Target, a PPOX class F420-dependent oxidoreductase from Chloroflexota: MRHIAGKLPTKEKLPMSAEINDNLKDLLERPLIVAFATSNPDGQPQVTPVWASLEGEQVWINSAVGRRKDRNIRANPKVTVLVIDPENAFHWAEIRGEVVEFDESDAALAHINKLSGMYAGNDDYYAWNPEGRGKEQRVIYKIQPTRVNGM

Starting minibinder: MSDREKREEAMEEMMAEVEELLAEARKIDGKSKKGRKKAKKLRKEAFKLIFMVAELRAEMEDKDDR

Computed backbone of the complex, before any changes:
């Protein structure tokens, strides 16, 4: 009884979740650079180029714990992803979403290695500095889309 | 060597290789069908390195951002 209230949302919260249209999924399955927007504490948008993957209905982005974007997301999990087809500027997707999970397990290292294979052709992300392995904590931001726009 | 210095050195080495690949591609492109095909492959290899350099640079900038 203590979690039921007449004005509180229930199953109707499902419309806040969005699916990525089939015609836009190629933009996240190809190794395209993604613009990733987070909010700084002072309200200044931070936008950085990142690698991303489509995992089921989620967009996954990889970073290291303690970066500016990491601190931004932990303070405000609302994020935006924009990707534009470099071969057709009329083909693009804006995905507004919320980070619903921070995965700092060994899966985060596996994920950055997967991205490295997709984007750079080398599935060992730390090959450039093998002695740096384990010197930072990787994290997956698992982004649930809440609104999708594009063509 | 610090993390920043190692990252910068790796980016410099990768960009030097990019310049070599692109220079070779320019030299052989447009000379024959075989040359044009190899030039495309060299540019593709260069872009893979550029993607990695871009990632390392973005990580360094984000790490330094206050």
């Amino acid at each position: 009884m203590r979690h039921i209230a007449g004005k509180l949302p229930t199953k109707e919260k499902l419309p806040m979740s969005a699916e990525i249209n089939d015609n836009l999924k190629d933009l996240l399955e190809r190794p395209l650079i993604v613009a990733f927007a987070t909010s700084n504490p002072d309200g200044q948008p931070q936008v950085t180029p990142v690698w991303a993957s489509l995992e089921g209905e989620q967009v996954w982005i990889n970073s290291a714990v303690g970066r500016r974007k990491d601190r931004n997301i932990r303070a405000n999990p609302k994020v935006t992803v924009l990707v534009i087809d470099p071969e057709n500027a009329f083909h693009w997707a804006e995905i507004r979403g919320e980070v619903v999970e921070f995965d700092e397990s060994d899966a985060a290292l596996a994920h950055i290695n997967k991205l490295s294979g997709m984007y750079a052709g080398n599935d060992d992300y730390y090959a450039w500095n093998p002695e740096g392995r384990g010197k930072e904590q990787r994290v997956i931001y698992k982004i649930q889309p809440t609104r999708v726009n594009g063509m | 060597m610090s993390d920043r210095e190692k990252r910068e050195e790796a980016m410099e080495e990768m960009m030097a290789e990019v310049e070599e690949l692109l220079a070779e591609a320019r030299k052989i492109d447009g000379k024959s069908k075989k040359g044009r095909k190899k030039a495309k492959k060299l540019r593709k290899e260069a872009f893979k390195l550029i993607f990695m350099v871009a990632e390392l640079r973005a990580e360094m900038e984000d790490k330094d951002d206050r």

All structures and binding changes described here are computed predictions, not laboratory measurements.

## Trial 1

The binder's Leu56 rests against the target's Trp128. Could Leu56→Thr cost the binder some of its grip?

Prediction: Yes, the grip loosens, and the starting design remains the template. The variant cannot be placed reliably. The starting interface may have too little support elsewhere to spare this hydrophobic contact.

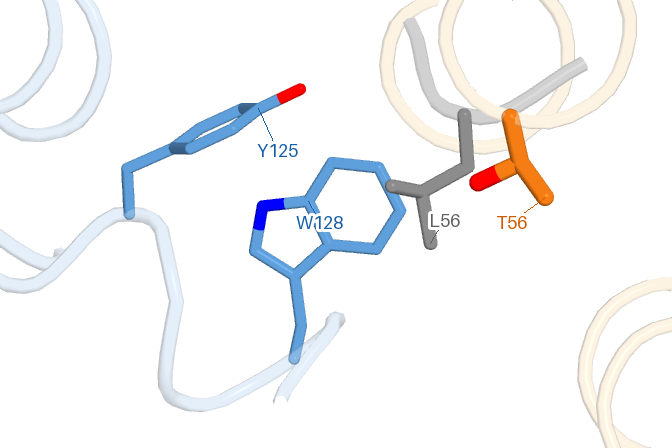
Leu56→Thr near the target's Tyr125 and Trp128, with the old side chain gray, the new one orange and target residues blue. Throughout, dashed lines are the polar contacts of just the one model drawn; the text goes by what most predictions agree on, which may be fewer bonds.

## Trial 2

The binder's Lys48 touches the target's Ala120, while Met52 lies against Trp51, Ala120, Tyr125 and Trp128. Does Lys48→Gln/Met52→Val improve affinity?

Prediction: No, affinity drops, and the pair is discarded. With the binding position uncertain, contacts offer no explanation, and neither mutation can be singled out.

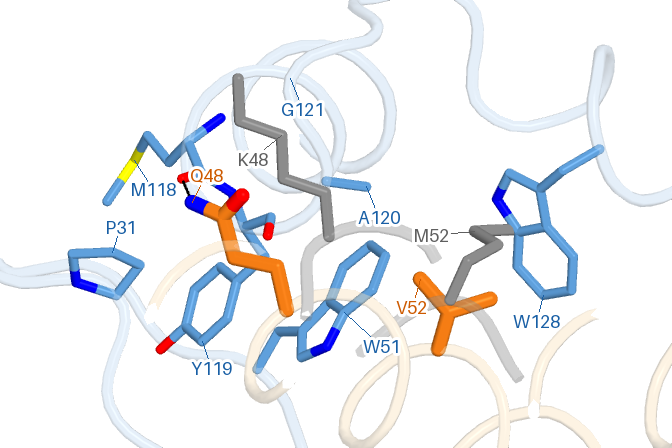
Lys48→Gln/Met52→Val with the target's Trp51, Tyr119, Ala120 and Trp128.

## Trial 3

Like Met52, the binder's Glu55 contacts the target's Trp51 and Tyr125, and it hydrogen-bonds to the latter. Would Met52→Val/Glu55→Phe disrupt binding?

Prediction: No, it greatly enhances binding, and this becomes the template. The binder shifts, leaving Val52 against the target's Ala120 and Phe55 among Val50, Trp51, Ile112 and Tyr125. That hydrophobic pocket probably suits a ring better than a charged carboxylate, though the mutations share the credit.

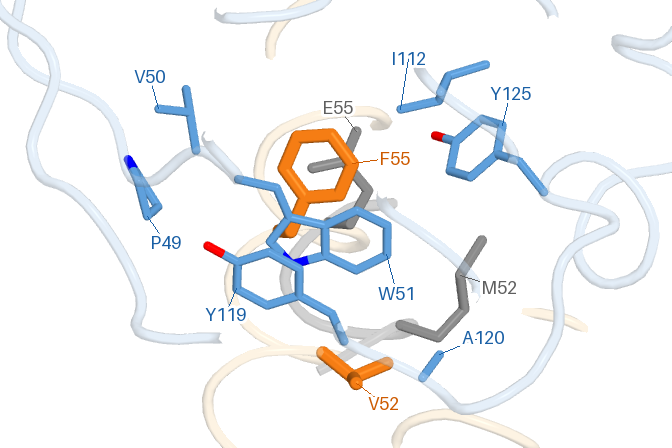
Met52→Val/Glu55→Phe with the target's Val50, Trp51, Ile112, Ala120 and Tyr125.

## Trial 4

The binder's Lys48 now only grazes the target's Tyr119, and the backbone of its terminal Arg66 hydrogen-bonds to the target's Arg68 and Arg71. Could Lys48→Gln/Arg66→Asn weaken the grip?

Prediction: No, the grip tightens, and both mutations join the template. Gln48 hydrogen-bonds to the target's backbone at Pro31 and Tyr119, while Asn66 keeps the bond to Arg68. The new bonds may help, as may removing a positive charge beside the target's arginines.

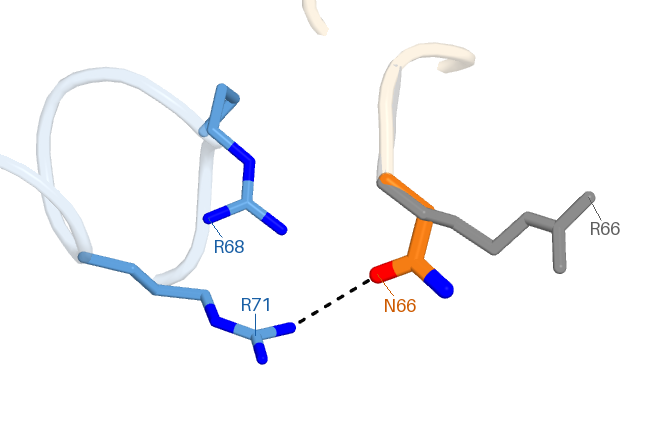
Arg66→Asn beside the target's Arg68 and Arg71.

## Trial 5

The binder's Phe55 fills the hydrophobic pocket, and Asp62 forms a salt bridge with the target's Lys69. Can you tell me whether Phe55→Lys/Asp62→Gln raises affinity?

Prediction: No, affinity falls sharply, so the template stands. No dependable binding position emerges. Putting a charge in the pocket and neutralizing Lys69's partner could each be costly.

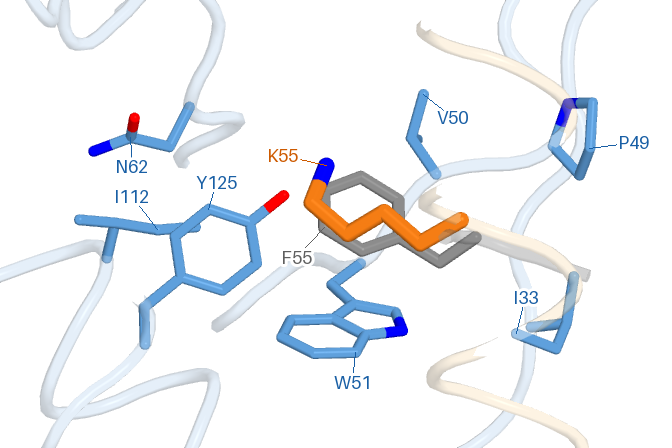
Phe55→Lys with the target's Val50, Trp51, Ile112 and Tyr125.

## Trial 6

The binder's Val52, one helical turn from Phe55 and its pocket, touches the target's Trp51, Tyr119 and Ala120. Would Val52→Ile/Phe55→Met disrupt binding?

Prediction: Yes, binding is severely disrupted, and the pair is dropped. The binder's placement is too uncertain to show why. Both replacements are hydrophobic, so shape may matter as well as greasiness.

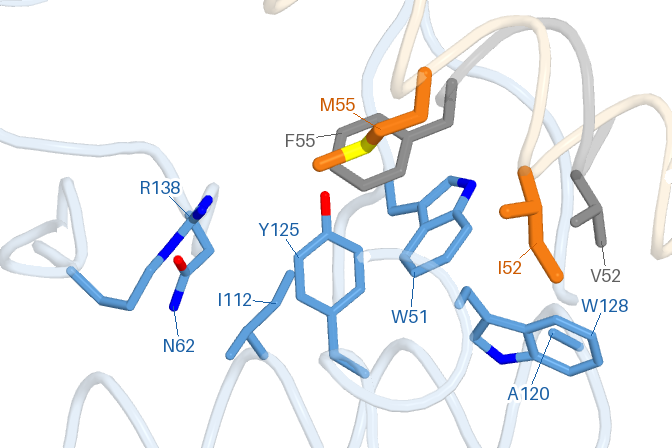
Val52→Ile/Phe55→Met with the target's Trp51, Ile112, Tyr125 and Trp128.

## Trial 7

The binder's Phe51 lies against the target's Leu32, Ile33 and Pro86. Its Glu59 forms salt bridges with Arg67 and Arg138 and hydrogen-bonds to Tyr125. Could Phe51→Gln/Glu59→Ile loosen the binder's hold?

Prediction: Yes, the hold loosens greatly, and the template is unchanged. The complex cannot be modelled with confidence. Leaving the target's arginines without their acidic partner is a plausible cause, although Gln51 may contribute.

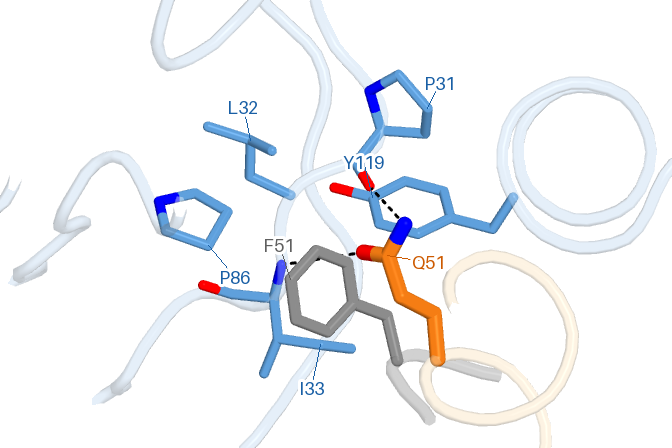
Phe51→Gln with the target's Leu32, Ile33 and Pro86.

## Trial 8

The binder's small Ala54 touches the target's Ile33. Does Ala54→Ile improve affinity?

Prediction: Yes, affinity improves, and Ile54 is carried forward. It retains the contact with Ile33 and also reaches the target's Pro49, probably covering hydrophobic surface that alanine left open. Elsewhere, the binder's Met14 meets the target's Trp128.

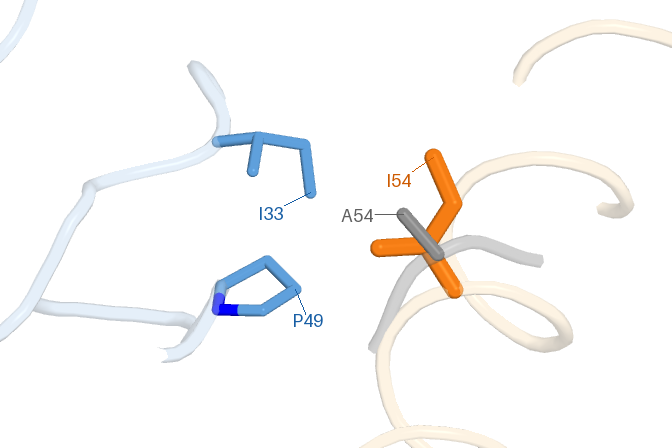
Ala54→Ile beside the target's Ile33 and Pro49.

## Trial 9

The binder's Phe51 now contacts the target's Ile33 and Tyr119, and Phe55 still occupies the pocket. Would Phe51→Val/Phe55→Tyr disturb binding?

Prediction: No, binding looks about the same, and the template stays. Val51 touches the target's Trp51 and Tyr119. Tyr55 keeps the pocket contacts and adds hydrogen bonds to Arg138 and the Asn62 backbone. These bring no net gain, perhaps because burying a hydroxyl has a cost or because Val51 offsets them.

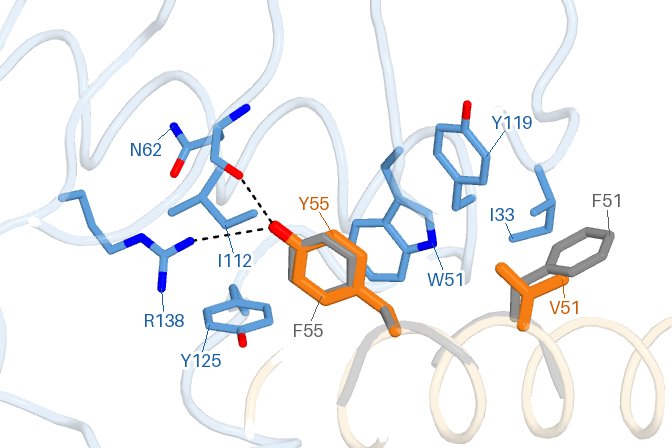
Phe51→Val/Phe55→Tyr with the target's Trp51, Asn62, Tyr119 and Arg138.

## Trial 10

The binder's Leu56 sits against the target's Tyr125, Trp128 and Asn129, while Lys63 just brushes Arg67. Could Leu56→Ala/Lys63→Met cost some grip?

Prediction: No, the grip stays much as before, and neither mutation is adopted. Of leucine's partners, Ala56 keeps only Trp128, while Met63 settles against Arg67. The binder's first helix makes fresh contacts with Trp128 and Glu131, which may compensate.

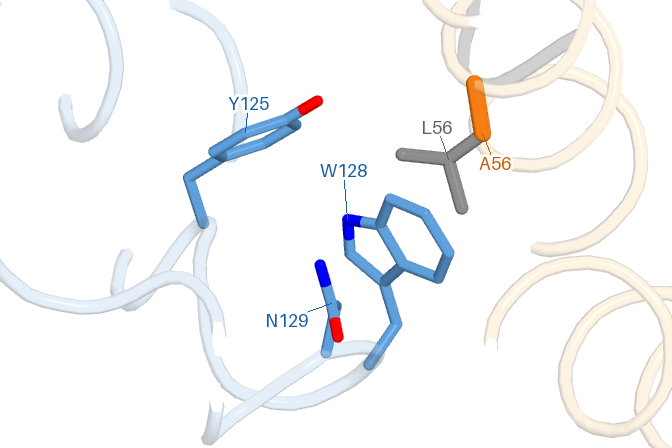
Leu56→Ala near the target's Tyr125, Trp128 and Asn129.

## Trial 11

The binder's Asp62 nestles against the target's Arg67–Lys69 stretch, hydrogen-bonding to its backbone and to Gln46, and pairing with Lys69's charge. Does Asp62→Glu increase affinity?

Prediction: No, affinity drops steeply, and Asp62 stays. Glu62 preserves most of these interactions, but the backbone-to-backbone bond with Arg68 disappears, and the binder's Asp65 loses hold of Arg68 and Arg71. The extra methylene probably nudges the binder's tail out of place, so charge alone seems insufficient.

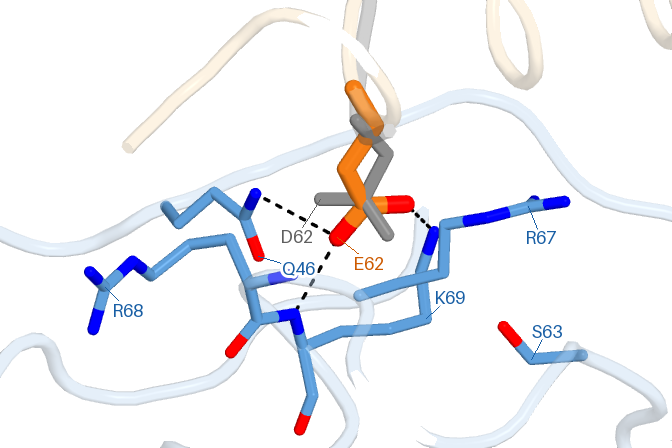
Asp62→Glu with the target's Gln46, Arg67, Arg68 and Lys69.

## Trial 12

The binder's Val52 now touches the target's Trp51 and Trp128, and Asp62 holds the Arg67–Lys69 stretch. Would Val52→Tyr/Asp62→Glu disrupt binding?

Prediction: Yes, binding is disrupted, and the template is retained. Glu62 again lacks the backbone-to-backbone bond. Tyr52 adds contacts with the target's Ala120 and Tyr125 and hydrogen-bonds to the backbone of Tyr125 and Trp128. The loss is smaller than with Asp62→Glu alone, suggesting that tyrosine partly compensates.

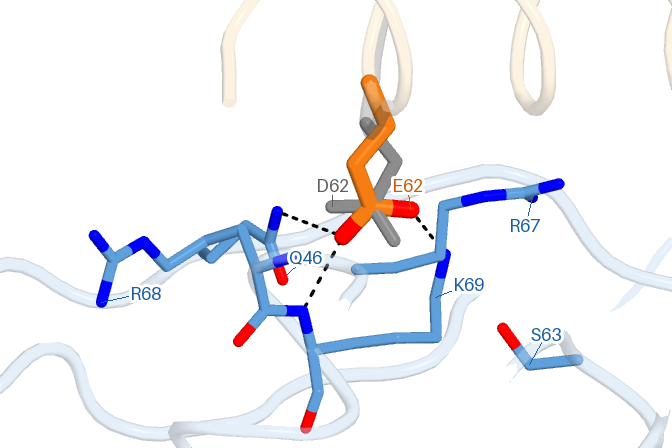
Asp62→Glu beside the target's Gln46, Arg68 and Lys69.

## Trial 13

The binder's Arg7 hydrogen-bonds to the target's Asn129, while Phe55 reaches Val50, Trp51, Ile112 and Tyr125. Could Arg7→Leu/Phe55→Ile slacken the grip?

Prediction: No, the grip is about as firm, and the template stands. Leu7 leans on Asn129, and Ile55 touches only Val50 and Trp51. New salt bridges from the binder's Asp3 and Lys6 to the target's Lys135 and Glu131 may make up for the emptier pocket.

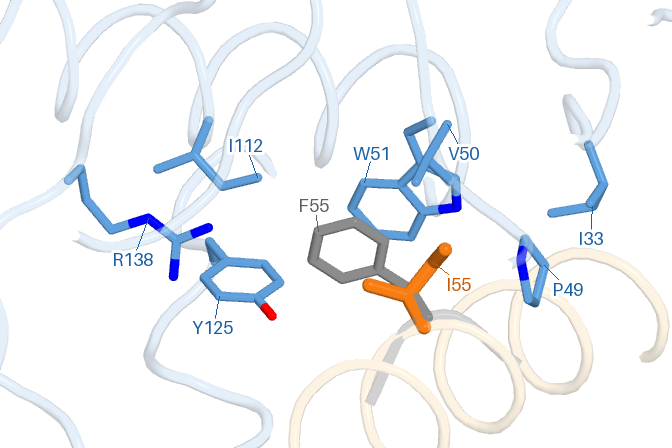
Phe55→Ile with the target's Val50, Trp51, Ile112 and Tyr125.

## Trial 14

The binder's Val52 and Phe55 both touch the target's Trp51, with Val52 also meeting Trp128 and Phe55 entering the pocket. Can you say whether Val52→Ile/Phe55→Arg improves affinity?

Prediction: No, affinity declines, and the pair is set aside. Ile52 adds a contact with the target's Tyr125. Arg55 hydrogen-bonds to the Asn62 backbone but loses Val50 and Ile112 and approaches Arg138. Charge repulsion and poorer hydrophobic contact are likely costs, though Ile52 may share the blame.

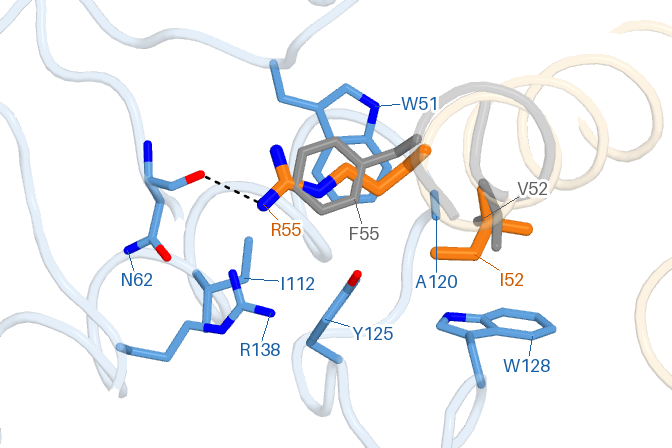
Val52→Ile/Phe55→Arg with the target's Trp51, Asn62, Tyr125 and Arg138.

## Trial 15

The binder's Asp62 engages the target's Gln46 and Arg67–Lys69, and the Asn66 backbone bonds to Arg68 and Arg71. Would Asp62→Tyr/Asn66→Tyr interfere with binding?

Prediction: Yes, binding suffers, and neither mutation is kept. The binder shifts, and Tyr62 finds no lasting partner. Tyr66 lies against the target's Thr48 and Pro49 and hydrogen-bonds to Pro49 and Lys69, which apparently cannot replace the aspartate's network.

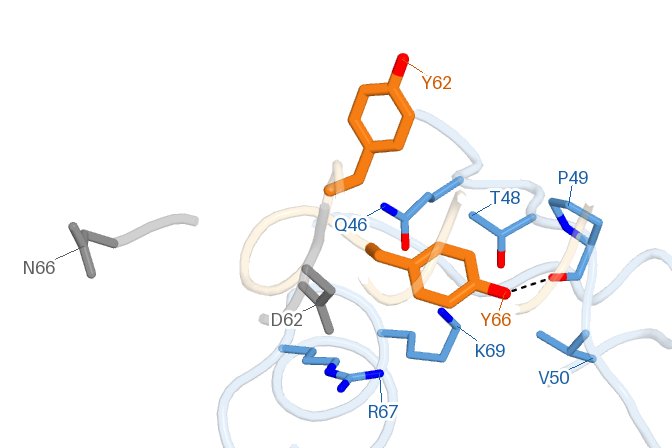
Asp62→Tyr/Asn66→Tyr with the target's Gln46, Thr48, Pro49 and Lys69, the old binder overlaid on the new pose.

## Trial 16

In this template, the binder's Leu56 contacts the target's Tyr125, Trp128 and Asn129. Could Leu56→Thr cost some grip here?

Prediction: No, the grip is essentially unchanged, and leucine stays. Thr56 makes no consistent target contact, while the binder's Lys6 gains a salt bridge with Glu131. This mutation hurt the starting design, so the interface may now have enough support elsewhere to tolerate it.

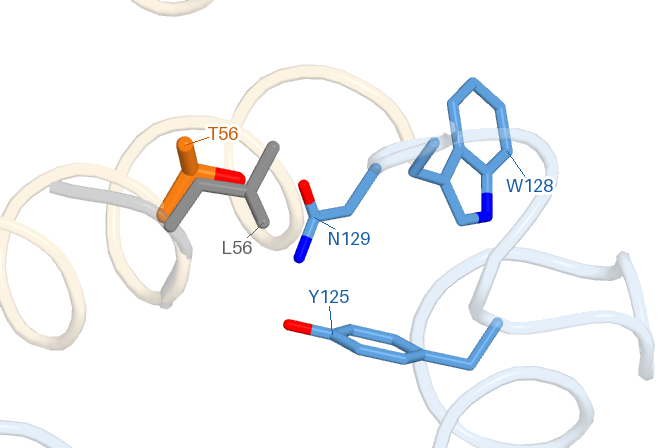
Leu56→Thr near the target's Tyr125, Trp128 and Asn129.

## Trial 17

The binder's Ala10 has no regular target partner, and Phe51 rests on the target's Ile33 and Tyr119. Does Ala10→Arg/Phe51→Asn improve affinity?

Prediction: Yes, affinity improves, and this becomes the template. Arg10 lies against the target's Pro130 and forms a salt bridge with Glu131. Asn51 gives up Ile33 but stays against Tyr119 and hydrogen-bonds to its backbone. Either new polar interaction could account for the gain.

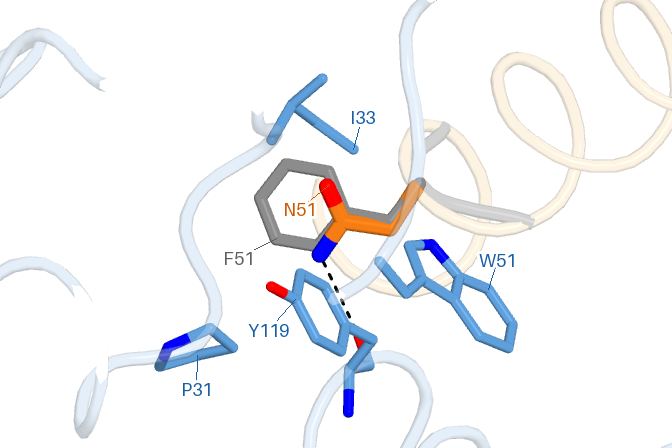
Phe51→Asn with the target's Ile33, Trp51 and Tyr119.

## What the predictions favor

The best design comes from trial 17 and is predicted to bind far better than the start, with a confidently modelled interface. It carries Ala10→Arg/Lys48→Gln/Phe51→Asn/Met52→Val/Ala54→Ile/Glu55→Phe/Arg66→Asn.

Final sequence: MSDREKREERMEEMMAEVEELLAEARKIDGKSKKGRKKAKKLRKEAFQLINVVIFLRAEMEDKDDN

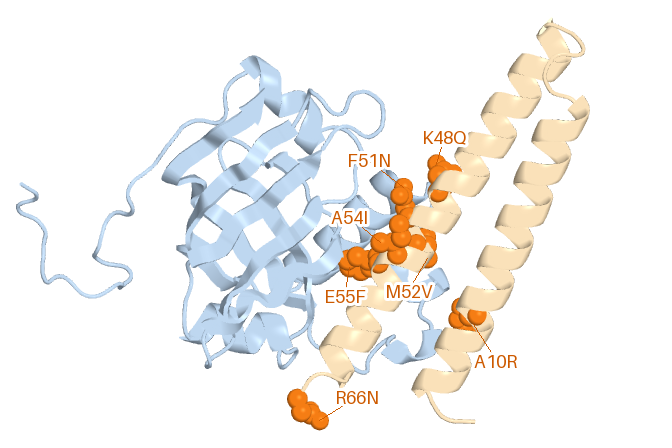
The final complex, with the target pale blue, the binder pale orange and side chains that differ from the start shown as orange spheres.

The predictions favor a hydrophobic center on the binder's second helix. Phe55 fills the pocket of the target's Val50, Trp51, Ile112 and Tyr125, with Val52 alongside and Ile54 covering Ile33 and Pro49. Tyrosine and isoleucine at 55 are tolerated in the pairs tried.

Further along, they favor acids facing the target's basic residues: Glu59 for Arg67 and Arg138, and specifically the short Asp62 for Gln46 and Arg67–Lys69. At the edges, the favored design has neutral amides at binder positions 48, 51 and 66, and Arg10 opposite the target's Glu131, though each arrived with another mutation. Position 56 becomes forgiving once the rest is in place.

The predictions argue most directly against lengthening Asp62. Paired mutations also caution against removing the negative charge at binder position 59 or 62, placing a charged side chain at 55, and combining Ile52 with Met55.